The target was a helix-turn-helix transcriptional regulator from Anaerococcus.

Target sequence: MKEGRFKGVVVIEKVNKRLGNKLRRLRENNGKTQKSLSELFGISVSAISMYETGYRVPSDDIKKKYAAYFNVPVGDIFFAD

Starting antibody Fv, with heavy chain (HC) and light chain (LC) each numbered sequentially: VH: EVQLVESGGGLVQPGGSLRLSCAASGFTFSSYDMHWVRQAPGKGLEWVAVIILEEDTTAYADSVKGRFTISADTSKNTAYLQMNSLRAEDTAVYYCARDYSYDDPYIAYWGQGTLVTVSS VL: DIQMTQSPSSLSASVGDRVTITCRASQDIIDVLAWYQQKPGKAPKLLIYSADNLQSGVPSRFSGSGSGTDFTLTISSLQPEDFATYYCQQYKDYPYTFGQGTKVEIK

Predicted complex (target, then binder):
């Protein structure tokens, strides 16, 4: 995952669609829009959208907000798959 | 103060290669996304590529996929754009850019640009 | 990919005029739209992010509005330094995409 960080070589595109779909379903199953969740977490809709498409992974602070708001252990959301 | 300085532009023949550099300073380099955006002479802005340094993830515009590679060297605070199989339509000023933050990734800071001319 | 279409492509206006530029997305981008100003020979400058948030240091005569697919940049009283080309840009999904630009010229 970090292979291209210290190299001037090709960085392999990496999209975490499994986590992204899981986050989208979690939001949708709880009746939240991307906008309302972005306001709740204090981050942009762009960030939420990119988590759900798999291009970005939430920061540790935002992972905690997902866990707290949806009442699911952080490990079950972010580390079970 | 955020500073982004592009270099490496020049004249190159069709089918050739060129590597652009973007030297960054004034911020924690590895905490931000780095972008390349280009502008052909007399034309509008076209987004080219991003590297998301927190994730080592990249994305590309369809027009450059398979030909261009974005990379970074965090020990040098420098992003790169390797451009291969260059075409006349790749002629443009290439801007390096940085996002505002990981949680709100709009492009907020721009370099001065470096000119790439692809011509026989 | 999300297409961004600006209207008009160019306009002529006088100092003091209210200027309105529109931007339409080919799909719902909610509010994740930025506006940039670019003067000849210069890099673009951020004016507005998240559709309606004014970037620090940008004069209050600039404002943004809209959501979903239809967005507007307004300059309430055009000043001499506002003659430039303006671009909208969505940043909801990769690839990021720009509108084709709107050139604002002195009448």

None of these binders was made or assayed, so every structure and every effect on binding is a prediction.

## Candidate 1: HC 30 and LC 91

HC S30V + LC Y91S ranked far lower than the starting design, which remained the template. In CDR-L3, LC Y91 had packed against target S46 and hydrogen-bonded to it through its backbone, whereas HC S30 had no lasting contact. The candidate could not be placed reliably on the target. Loss of the aromatic ring was a plausible cause, but the swaps were not separated.

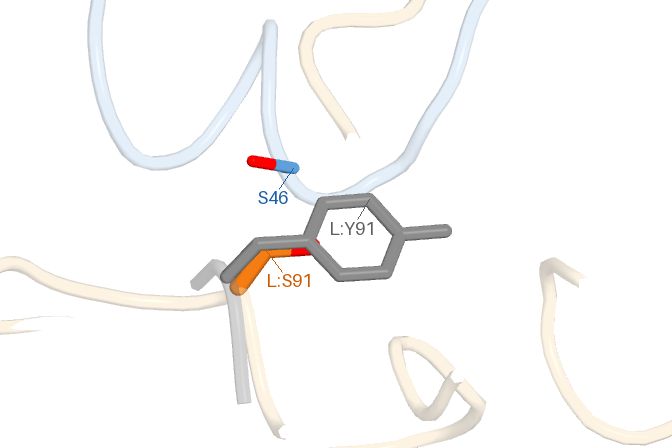
LC Y91S beside target S46, with the old side chain gray, the new one orange and the target's residues blue. In every panel, a dashed line is a polar contact in that particular model; the text goes by what most predictions agree on, which may be fewer bonds.

## Candidate 2: HC 102 and LC 96

With HC Y102D + LC Y96L, predicted affinity fell. HC Y102, in CDR-H3, had lain against target R56 and V57 and hydrogen-bonded to the V57 backbone. Aspartate only grazed A47 and R56, despite a charge that might suit arginine. Leucine at LC 96 gave up the tyrosine's packing on target M50, and HC I52 lost touch with R56. Either smaller side chain may have cost useful surface.

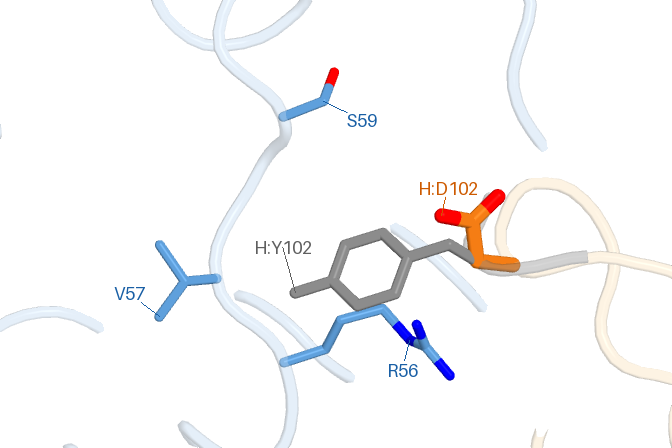
HC Y102D near target R56, V57 and S59.

## Candidate 3: LC 93

LC D93N ranked higher and became the template. Aspartate and asparagine both hydrogen-bonded to target S49, so the contacts did not explain the gain. A neutral amide may have been cheaper to draw out of water than a carboxylate.

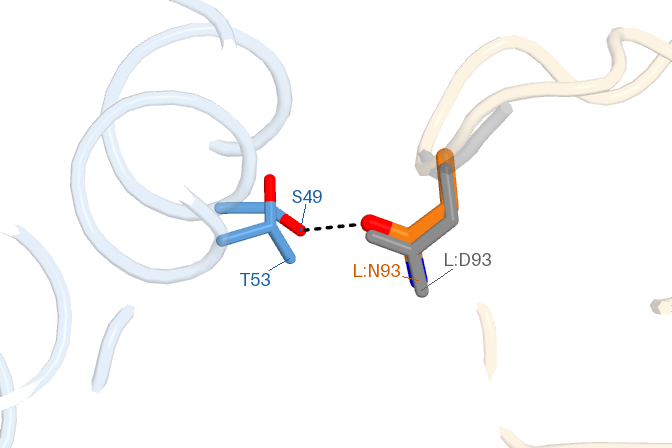
LC D93N with target S49 and T53.

## Candidate 4: LC 92

LC K92Y lowered predicted affinity and was dropped. Tyrosine kept the lysine's backbone hydrogen bond to target S49, added a hydrogen bond to Q34, and packed on Q34, V45 and S49. Elsewhere, HC framework residue S75 lost its hydrogen bond and packing with target R5, which may have offset the local gains.

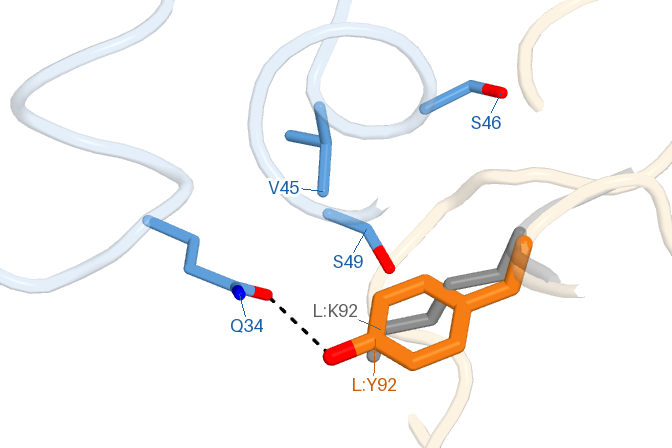
LC K92Y among target Q34, V45, S46 and S49.

## Candidate 5: HC 104

The candidate carrying HC D104N ranked lower. Asparagine preserved this CDR-H3 position's packing on target S44 and added a hydrogen bond to its backbone, while HC D103 gained one to target Y51. These additions left the decline unexplained, though the lost negative charge may have mattered.

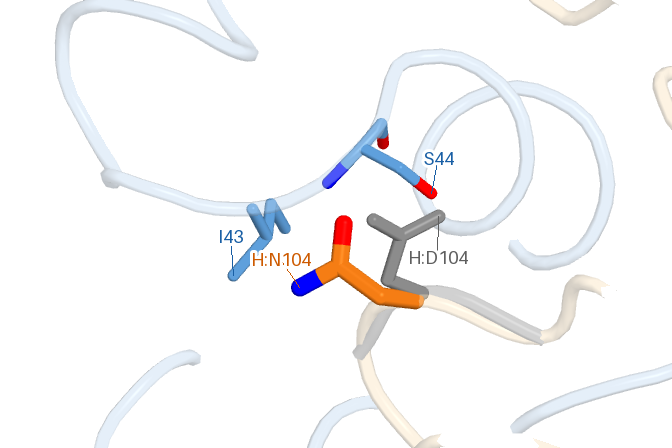
HC D104N next to target I43 and S44.

## Candidate 6: HC 56

Predicted affinity fell with HC D56E. The CDR-H2 aspartate had packed on target K7 and hydrogen-bonded to the G8 backbone. The longer glutamate instead formed a salt bridge and packed with R5, while HC I51, L53 and A72 all lost contact with K7. In this template, the new ion pair apparently did not repay those losses.

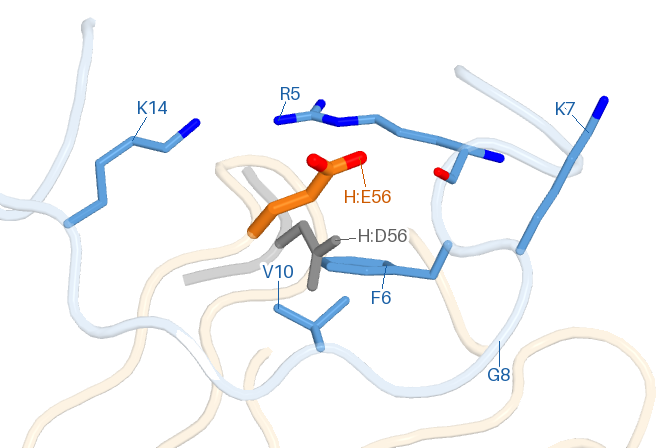
HC D56E near target R5, K7 and G8.

## Candidate 7: HC 54 and LC 32

HC E54H + LC V32S raised predicted affinity, and both swaps entered the template. Neither residue at HC 54 held a steady contact. In CDR-L1, serine merely brushed target V45 and S46, where valine had packed. LC K92, however, gained a hydrogen bond to target Q34 and packing on V45, while HC I51, L53 and D56 stopped packing on K7. The smaller serine may have let CDR-L3 settle closer, but neither swap was tried alone.

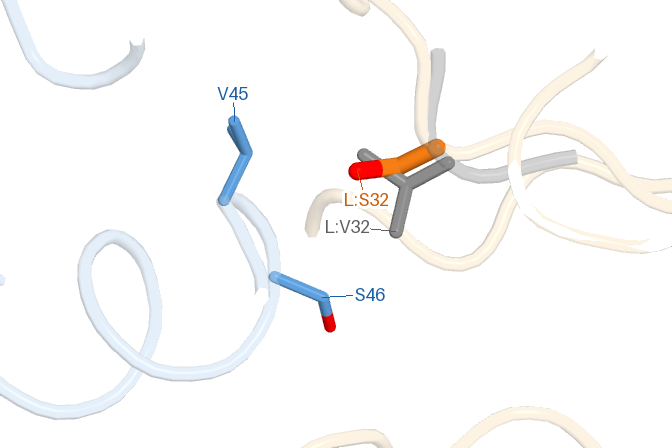
LC V32S facing target V45 and S46.

## Candidate 8: LC 30

LC I30R ranked far lower than the template. The CDR-L1 isoleucine had packed on target K35 and V45, and with arginine no dependable binding pose emerged. A long, positive side chain probably suited neither the nonpolar valine nor the like-charged lysine.

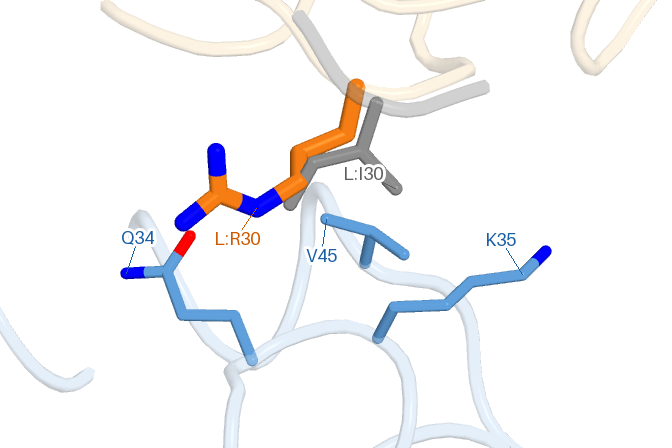
LC I30R beside target Q34, K35 and V45.

## Candidate 9: HC 59 and LC 92

Predicted affinity fell sharply with HC A59G + LC K92R. The binder shifted, and glycine, lacking the methyl group that had rested on target Y55, only skimmed E13. Arginine at LC 92 kept its hold on target Q34 and S49 and added a hydrogen bond to S49, but no longer packed on V45. Either loss of nonpolar contact could have contributed.

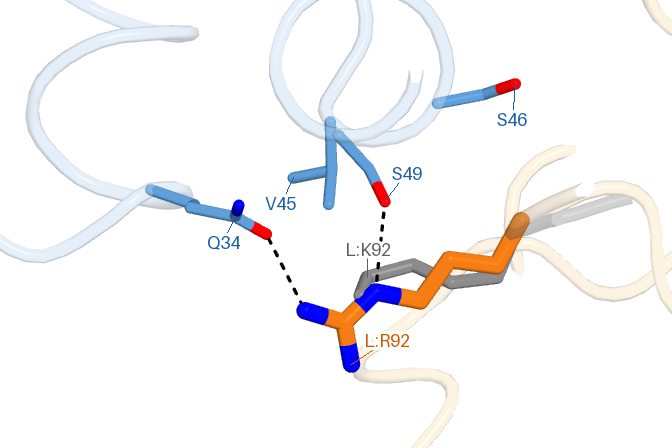
LC K92R with target Q34, V45, S46 and S49.

## Candidate 10: LC 94

LC Y94I brought a large fall in predicted affinity. The CDR-L3 tyrosine had packed on both M50 and Y55 of the target. Isoleucine retained M50 and made a backbone hydrogen bond to S49, but lost Y55, and the binder took a different pose. Spanning both residues seemed to need the ring's reach, beyond simple hydrophobicity.

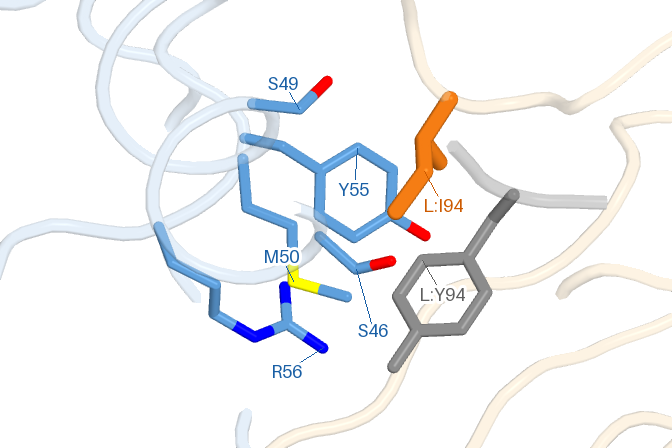
LC Y94I near target S49, M50, Y55 and R56.

## Candidate 11: HC 55 and LC 92

HC E55G + LC K92Y ranked higher and became the new template. Glycine gave up the CDR-H2 glutamate's packing on target V57. Tyrosine preserved the lysine's contacts with target Q34, V45 and S49 and added packing on Q34. The pose shifted, and LC N93 gained a hydrogen bond to target T53. Since LC K92Y alone had ranked lower in candidate 4, its value may have depended on the glycine or on the swaps from candidate 7.

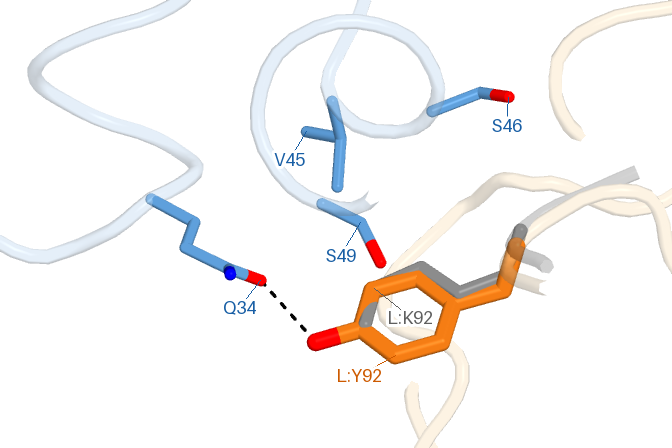
LC K92Y against target Q34, V45, S46 and S49.

## Candidate 12: LC 92 and LC 96

Predicted affinity went down with LC Y92L + Y96G. Leucine maintained the contacts with target V45 and S49 but, being shorter and without a hydroxyl, lost Q34. Glycine left nothing to pack on target M50. As in candidate 2, removing LC Y96 accompanied a decline, though again alongside another swap.

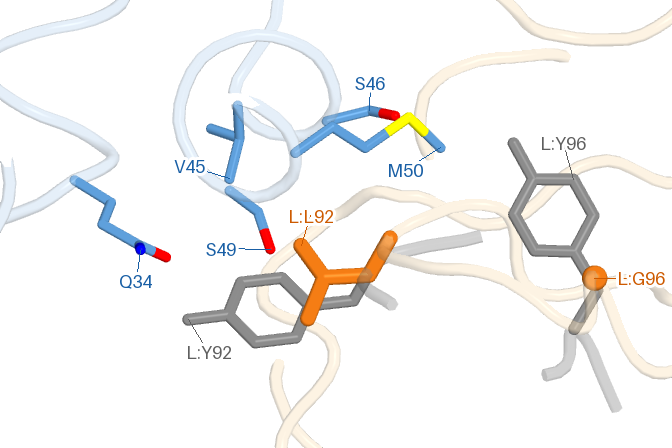
LC Y92L + Y96G with target Q34, V45, S49 and M50.

## Candidate 13: HC 103 and LC 91

HC D103A + LC Y91N ranked far lower. Alanine kept the packing on target I43 and the backbone hydrogen bonds with S44, so those contacts did not require a carboxylate. Asparagine at LC 91 kept its backbone bond to target S46 but lost the packing. LC N93 also lost its bond to T53, while LC I30 gained packing on Q34. Together with candidate 1, this cast suspicion on losing LC Y91, without isolating it.

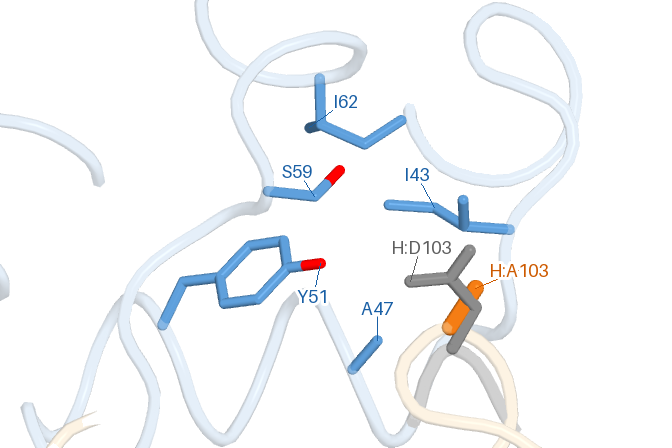
HC D103A near target I43, A47 and Y51.

## Candidate 14: HC 56

On the current template, HC D56E left predicted affinity about the same and was not adopted. Aspartate now barely reached target I12, and glutamate made only glancing contact with V11, I12 and K14. Unlike in candidate 6, there was little at this position to disrupt.

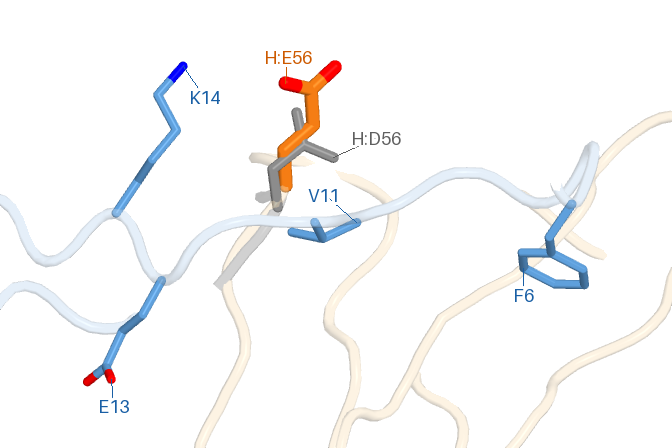
HC D56E near target V11, E13 and K14.

## Candidate 15: HC 52

The HC I52Y swap ranked lower. The CDR-H2 isoleucine had packed on target R56, which tyrosine scarcely met. HC P105 also lost its packing on R56, LC Y94 its hydrogen bond to R56, and HC Y102 its packing on V57. The bulkier ring seemed to unsettle the whole cluster around this arginine.

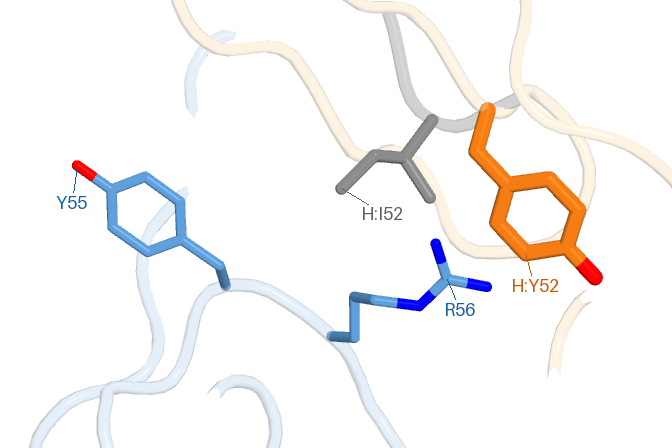
HC I52Y beside target Y55 and R56.

## Candidate 16: HC 105 and LC 92

With HC P105Q + LC Y92N, predicted affinity fell steeply. The CDR-H3 proline had packed on target S46, M50 and R56. Glutamine packed on A47, M50 and R56 and hydrogen-bonded to S44, S46 and the A47 backbone. Asparagine at LC 92 bonded to target S49 but lost Q34 and V45. HC Y102 no longer packed on V57, and LC Y91 lost its backbone bond to S46. The new polar contacts apparently could not replace the tyrosine's surface, the proline's rigidity, or both.

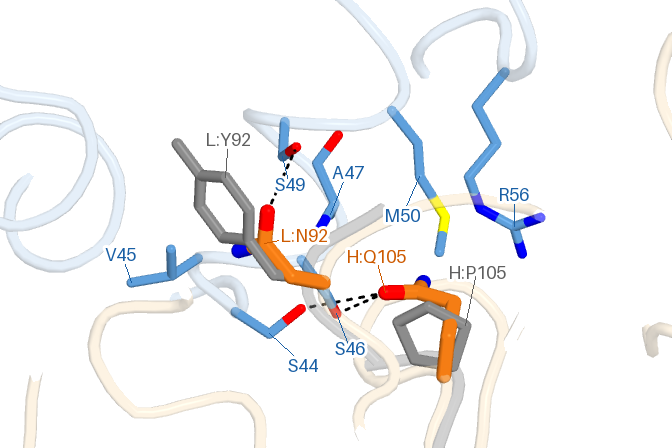
HC P105Q + LC Y92N around target S44, V45, S46, S49, M50 and R56.

## The final template

Candidate 11 was the best overall, carrying HC E54H + E55G and LC V32S + K92Y + D93N. It ranked far higher than the starting design, and its interface was predicted with confidence.

Final sequence: VH: EVQLVESGGGLVQPGGSLRLSCAASGFTFSSYDMHWVRQAPGKGLEWVAVIILHGDTTAYADSVKGRFTISADTSKNTAYLQMNSLRAEDTAVYYCARDYSYDDPYIAYWGQGTLVTVSS VL: DIQMTQSPSSLSASVGDRVTITCRASQDIIDSLAWYQQKPGKAPKLLIYSADNLQSGVPSRFSGSGSGTDFTLTISSLQPEDFATYYCQQYYNYPYTFGQGTKVEIK

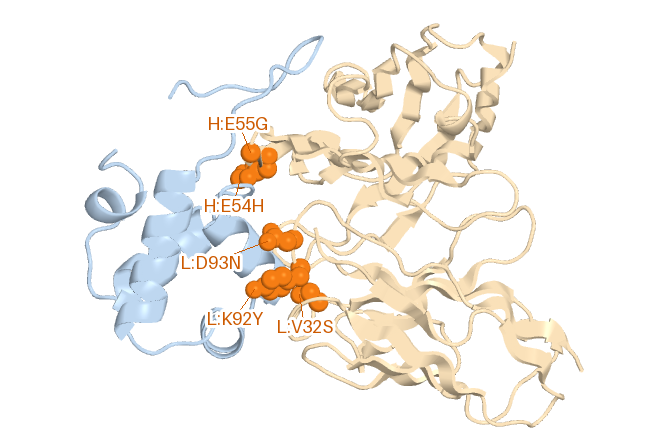
The final complex, with the target pale blue, the binder pale orange and the side chains that differ from the start as orange spheres.

The predictions favored a binder that covered the target's helical face from V45 to T53 and the adjoining Y55–V57 loop. Swaps made singly supported compact, nonpolar isoleucines at LC 30, against target K35 and V45, and at HC 52, against R56. They also supported tyrosine at LC 94 across M50 and Y55, a neutral amide at LC 93, and aspartate at HC 104 beside S44.

Paired swaps suggested, less firmly, keeping tyrosines at LC 91, LC 96 and HC 102, proline at HC 105 and alanine at HC 59. Tyrosine at LC 92 was favored only in its later context. Salt bridges from HC D33 to target R56 and from LC D31 to target K35 were present at both start and finish, but were never probed.

The predictions disfavored a positive charge beside target K35, extra bulk at HC 52, and shrinking the interface tyrosines. Added hydrogen bonds alone were a poor guide to how a candidate ranked.